# Side-chain swaps in a minibinder for a Chloroflexota tail assembly chaperone

The site studied on this Chloroflexota tail assembly chaperone poses a mixed chemical problem: aromatic and aliphatic side chains lie among charged groups and exposed loop backbone. A binder has to cover the nonpolar surface without leaving the polar groups short of partners.

Target sequence: MTNQTEQTEQTPEVTPEPEPQEEPKYQIDTKAFETSGRSFEFAIYSRLSKSGKAVLDDGKIAGGFGPPAEYMKVMANICSKEPDFLLPGTPITEAVFKLLLANTNKAMTLDEIQSGLTTAWASVIYLKNLSDDVLRRMLDQENDYFIKRAIIRRRRSRSSS

Starting binder sequence: MERLRRMLRKNQGYMRRLAERTERLRERLEASGGPSEEDIQRLASNVQILEEYEKTKRAVEAA

Predicted structure:
Amino acid sequence: MTNQTEQTEQTPEVTPEPEPQEEPKYQIDTKAFETSGRSFEFAIYSRLSKSGKAVLDDGKIAGGFGPPAEYMKVMANICSKEPDFLLPGTPITEAVFKLLLANTNKAMTLDEIQSGLTTAWASVIYLKNLSDDVLRRMLDQENDYFIKRAIIRRRRSRSSS
Amino acid sequence: MERLRRMLRKNQGYMRRLAERTERLRERLEASGGPSEEDIQRLASNVQILEEYEKTKRAVEAA
Repeated sequence: MTNQTEQTEQTPEVTPEPEPQEEPKYQIDTKAFETSGRSFEFAIYSRLSKSGKAVLDDGKIAGGFGPPAEYMKVMANICSKEPDFLLPGTPITEAVFKLLLANTNKAMTLDEIQSGLTTAWASVIYLKNLSDDVLRRMLDQENDYFIKRAIIRRRRSRSSS
Repeated sequence: MERLRRMLRKNQGYMRRLAERTERLRERLEASGGPSEEDIQRLASNVQILEEYEKTKRAVEAA
């Protein structure tokens, strides 16, 4: 018998309704970052653009200085809008770190991270291999950006849309 | 500027250890003959961290 008998029984075609699945989210573990002997504030500052640093060096963000949240605000509102924010030569984990900073370190899913990188590199000929599997493996490894799966205890699956 | 000097000092020990780990990683990848994409990316990201630190350190020292 060289052919499989075609199945003629009815198969009700049900499109499964996609439910919000609990996707892993990634976030910079700022406590681990500081405990390691690094400065999260420095890590943000060193990556700010010249325009962003100028705002902070004036003593204010518009006038302030201080906590990492203020530096991330500058990154989100100024540096991330500049064409050289995420150059194609940027290592993938560094690029994810900058995306998280520009998102004020709100946890991001792999899909959100992939979309952010693809959008940032849309104007270049080459895209790196950004499959979900590659990103997951890289972000699940111990890394020197302290990007880790976020603890999702406060989030109820199915509680928001 | 004094804030940047303090932050550089805080990070110094970590960056020294990172540089040592990065050199060992480079040697391992050279010996492996077929490094994975993840290892290549790890090396690249380690170098980026070290370069950002050194760039800022030079700027502060020149001031």

The 63-residue minibinder presented two helices to the site, and each variant was built on the running best and compared with it. All structures and changes in binding were computed, and none was checked by experiment.

## The target loops around R38 and D144

The first variant, Y14E/R42H/Q48Y, was predicted to bind far more weakly than the start. Y14, on helix 1, had lain against target S36, R38, D144 and F146 and hydrogen-bonded to D144. Glutamate kept only the contact with R38 and brought a negative charge near D144. On helix 2, H42 lost the arginine's hydrogen bond to the target E142 backbone, while Y48 met target P91 and E94 as glutamine had. Losing the ring was a plausible cause, although the three swaps could not be separated.

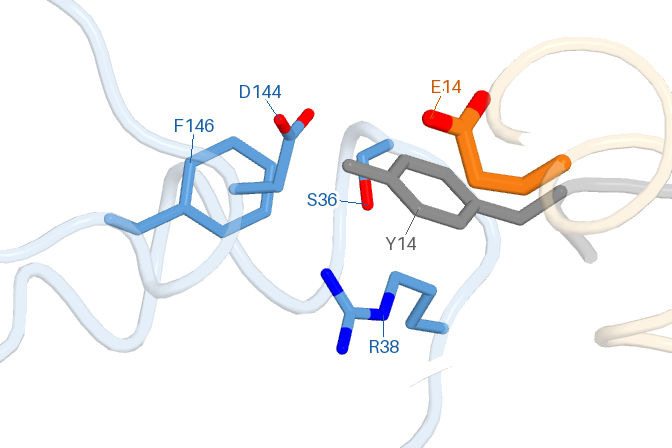
Y14E near target S36, R38, D144 and F146, with the old side chain in gray, the new one in orange and target residues in blue. Each close-up shows one of several predicted models, with close polar atoms joined by dashes; the text goes by what most predictions agree on, which may be fewer bonds.

N11S left computed binding essentially unchanged. The asparagine on helix 1 had rested on target R38 and hydrogen-bonded to the S39 backbone, whereas serine only grazed that loop. Those asparagine contacts therefore seemed dispensable, and the starting design was retained.

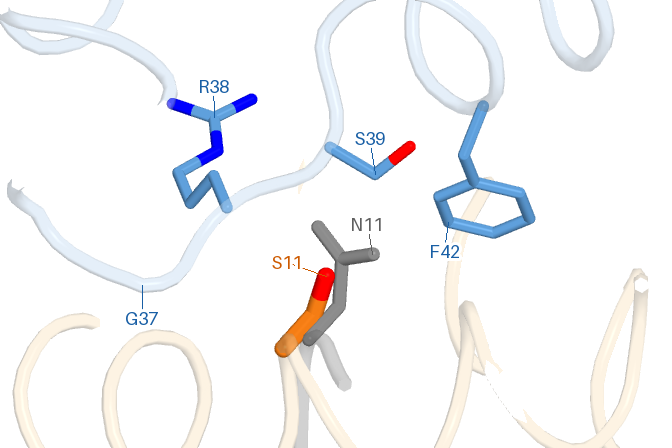
N11S beside target G37, R38, S39 and F42.

N11S/E38V/T56G was expected to enhance affinity and became the running best. Here S11 hydrogen-bonded to the target G37 backbone. On helix 2, V38 traded a salt bridge with target R137 for nonpolar contact with M138, and G56 gave up most of the threonine's contact with target F42. Binder E52 also gained a hydrogen bond to target S46. Since N11S alone had been neutral, the benefit probably involved one or both helix 2 swaps, but neither was isolated.

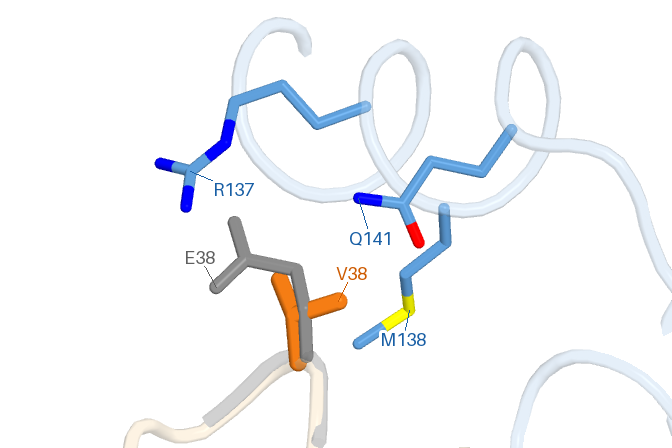
E38V with target R137, M138 and Q141.

With S11H/R42M/G56A, computed binding went down. H11 leaned on target R38 and S39, with its backbone hydrogen bond going to S39 instead of G37. M42 touched target Q141 but lost the arginine's hydrogen bond to it, and A56 restored contact with target F42. The salt bridge from binder R3 to target E41 and the bond from binder E52 to target S46 also disappeared. The added packing may not have compensated for the lost polar interactions.

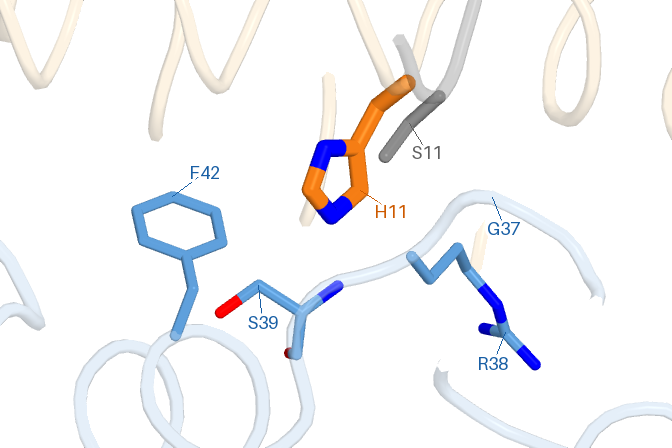
S11H alongside target G37, R38, S39 and F42.

## Helix 1 opposite target D144

R21P was expected to reduce affinity sharply. The arginine had formed a salt bridge with target D144, and proline made no lasting contact with the target. Proline also lacks the backbone NH that a helix needs, so the penalty could have reflected distortion of helix 1 as well as the lost charge pair.

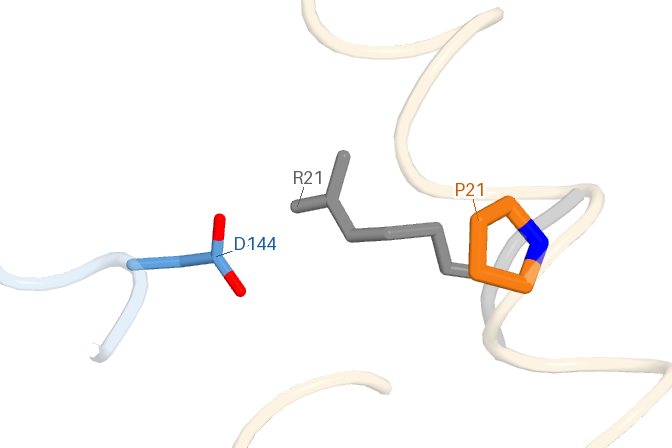
R21P and target D144.

One position earlier, E20R made no appreciable difference to predicted binding. Neither side chain engaged the target steadily, which probably explained why a full charge reversal was tolerated. The swap was not kept.

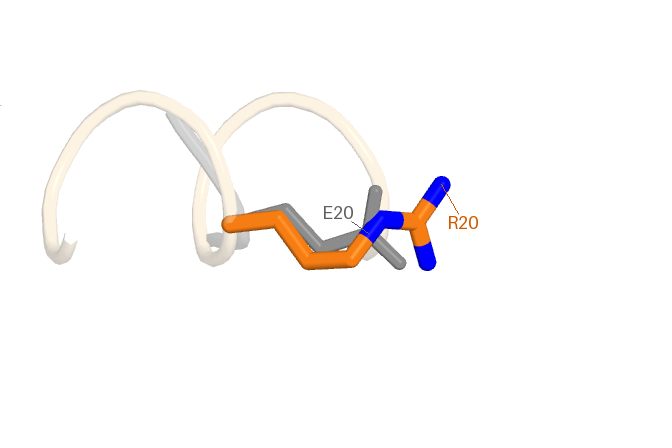
E20R, with no target residue near enough to be drawn.

Computed binding fell steeply with Y14E/M15S/R42Q. E14 touched target G37 and R38 but lost the tyrosine's contacts with S36 and F146 and its hydrogen bond to D144. S15 no longer reached target R38, which methionine had covered, and Q42 lost the hydrogen bond to target Q141. All three swaps removed interactions, so the loss could not be assigned to just one.

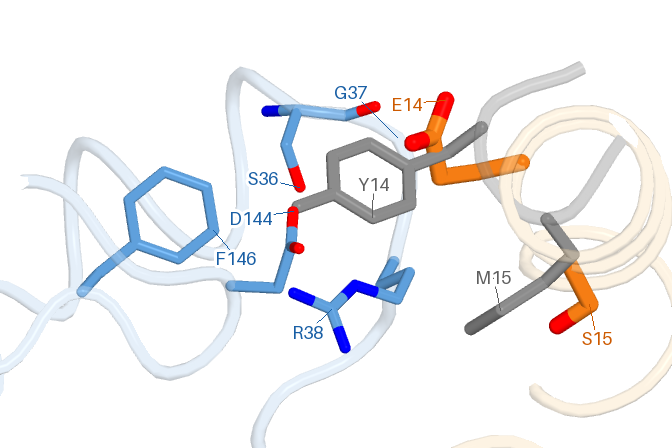
Y14E and M15S with target S36, G37, R38, D144 and F146.

## Helix 2 and the surface around target D144 and Y145

The E37K variant was predicted to bind about as tightly as the running best and was not adopted. The glutamate, near the start of helix 2, had no stable target partner, and lysine merely brushed target M138. Charge appeared to matter little at this peripheral position.

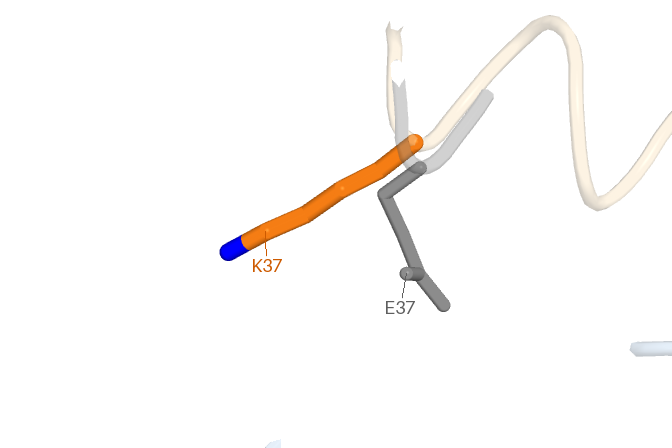
E37K, shown without target residues because none lies close enough.

I49M lowered computed binding. The isoleucine on helix 2 had sat against target D144 and Y145, and methionine kept both contacts while extending to target R38. Meanwhile, binder M15 lost its contact with R38, S11 its bond to target G37, and V38 its contact with target M138. The longer, unbranched side chain may have unsettled its neighbours, so that reaching more of the target brought no benefit.

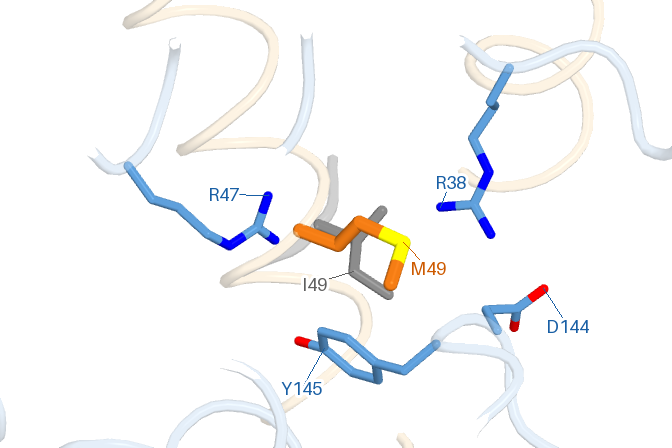
I49M among target R38, R47, D144 and Y145.

A much weaker interaction was predicted for Y14E/L18R/R21K, all on helix 1. E14 retained only a glancing contact with target S36. R18 stayed against target D144, as leucine had, and added a salt bridge to it, but K21 lost the one that arginine had made. On helix 2, hydrogen bonds from binder R42 to target Q141 and from binder S45 to target Y145 also vanished. The relocated salt bridge was evidently not enough to offset the other changes.

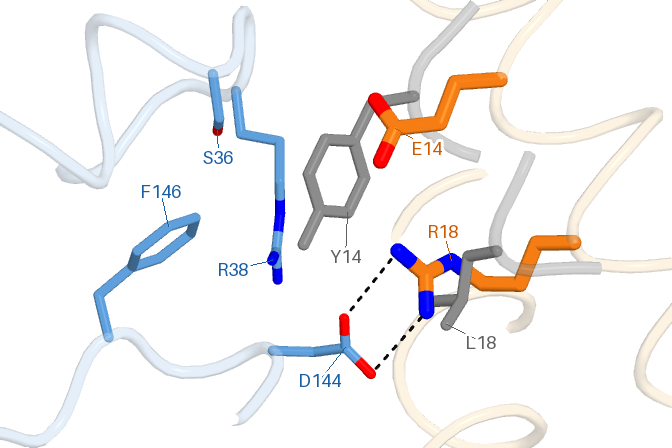
Y14E and L18R near target S36, R38, D144 and F146.

Y14R, made on its own, sent computed binding far down. Arginine touched only target S36, giving up the tyrosine's contacts with R38 and F146 and its hydrogen bond to D144. A positive charge might have been thought to suit D144, but no salt bridge formed, and target R38 could have repelled it. Together with the glutamate variants, this suggested that the position favored a neutral ring able to donate a hydrogen bond over either charge.

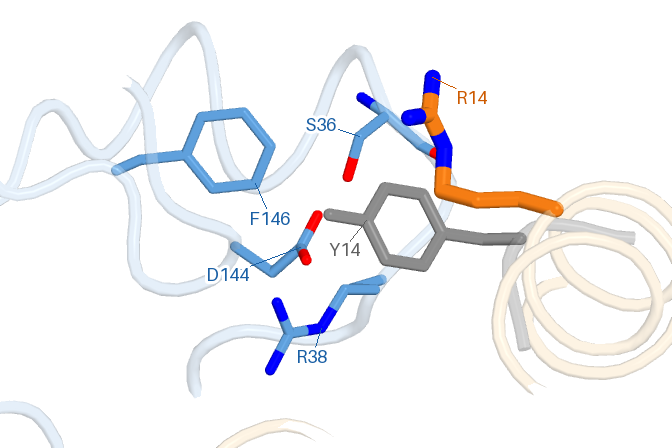
Y14R with target S36, R38, D144 and F146.

For I49V, predicted affinity held roughly steady, and isoleucine was retained. Valine lost contact with target D144 but stayed against Y145. Set beside the methionine result, this pointed to a preference for a compact, β-branched side chain on the target's aromatic ring.

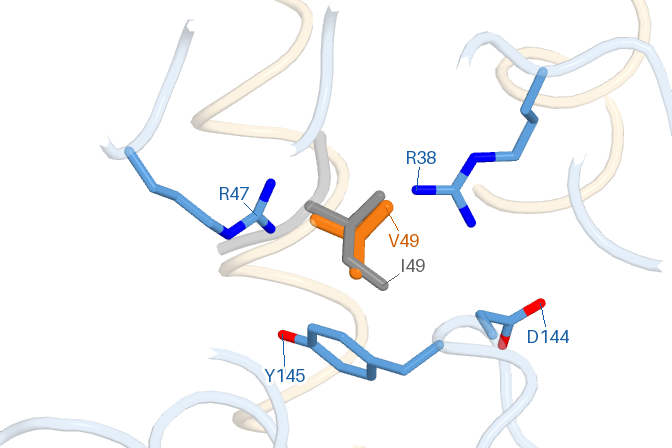
I49V among target R38, R47, D144 and Y145.

## The target helix bearing F42 and the edges of the site

Computed binding went up with L8A, which became the running best. Alanine, early in helix 1, still contacted target F42, as leucine had. Binder R3 and L4 left target F65 and settled against target E41, with L4 also reaching target Y45, while S11 lost its bond to the target G37 backbone. The smaller side chain may have let this end of helix 1 sit more comfortably along the target helix.

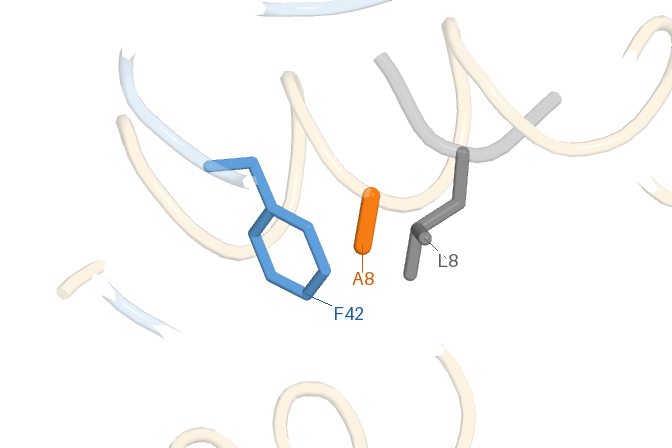
L8A against target F42.

V38G had no clear effect on predicted affinity and was not carried forward. In the running best, this helix 2 valine only skimmed target R137, M138 and Q141, and glycine made no steady contact. Binder L18 also lost contact with target D144, and binder Q41 with target I92. The result argued against valine packing as the source of the earlier gain from N11S/E38V/T56G.

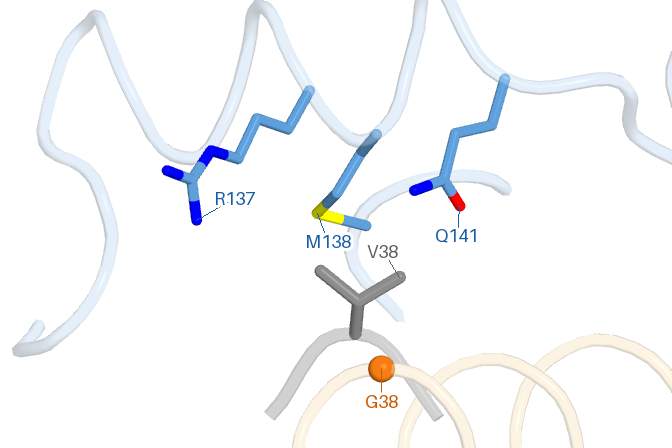
V38G beside target R137, M138 and Q141.

R17Q was expected to leave affinity about where it was. The helix 1 arginine had made only marginal contact with target S36 and glutamine made none, so there was apparently little to lose. Arginine stayed in place.

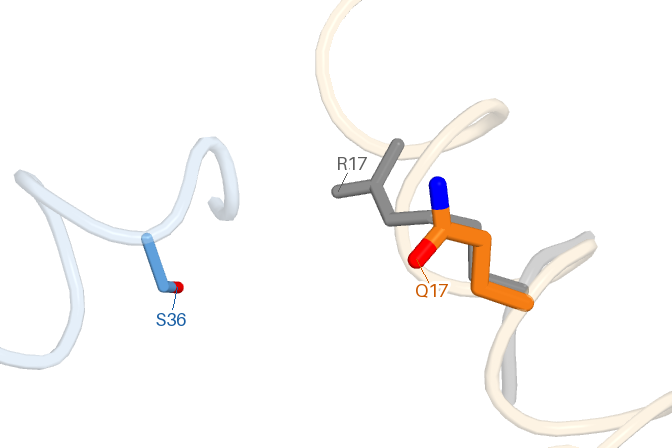
R17Q and target S36.

The R3V/M7I/Y14E variant was predicted to bind more weakly. V3 lost the salt bridge to target E41, and I7 contacted target F42 in place of S39 and E41. E14 touched target G37 and R38 but lacked the tyrosine's contact with F146 and bond to D144. Binder K10 also lost its salt bridge to target E34. The decline matched the other Y14E variants in direction, although that swap was never tested alone.

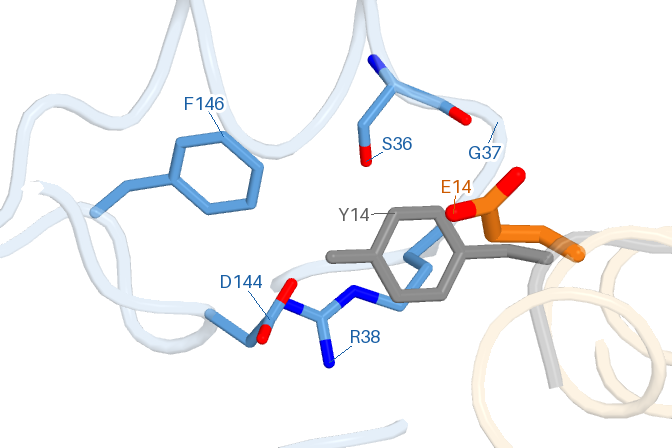
Y14E with target S36, G37, R38, D144 and F146.

## The assembled interface

The best design overall carried L8A/N11S/E38V/T56G. It was predicted to bind far more tightly than the start, and its interface was modelled with confidence.

Final binder sequence: MERLRRMARKSQGYMRRLAERTERLRERLEASGGPSEVDIQRLASNVQILEEYEKGKRAVEAA

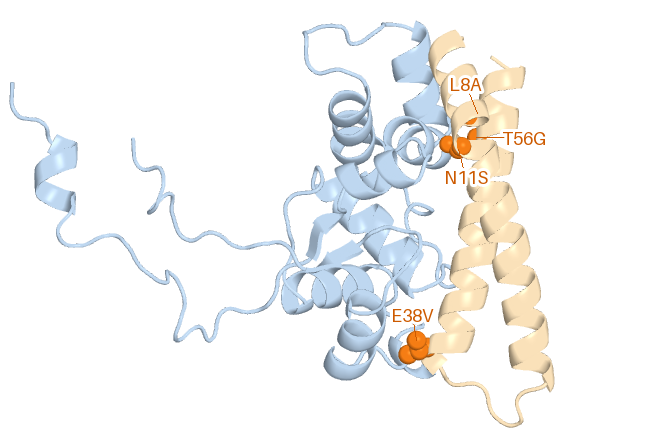
The whole final complex, with the target in pale blue, the binder in pale orange and the side chains that differ from the start as orange spheres.

On helix 1, the predictions favored tyrosine at position 14, lying across target S36, R38 and F146 and hydrogen-bonding to D144, with R21 pairing with the same aspartate. Alanine was preferred to leucine at position 8, against target F42, and serine sufficed at position 11. Binder R3 and K10 supplied positive partners for target E41 and E34, although their individual contributions were not established.

On helix 2, the predictions favored isoleucine or valine at position 49, against target Y145. Binder Q41, R42 and S45 made hydrogen bonds involving the backbone at target I92, E142 and Y145, and every variant that replaced R42 lowered computed binding, always in company with other swaps. Positions 17, 20, 37 and 38 tolerated the individual replacements tried. The changes to avoid, by these predictions, were a charged residue at 14, proline at 21 and methionine at 49.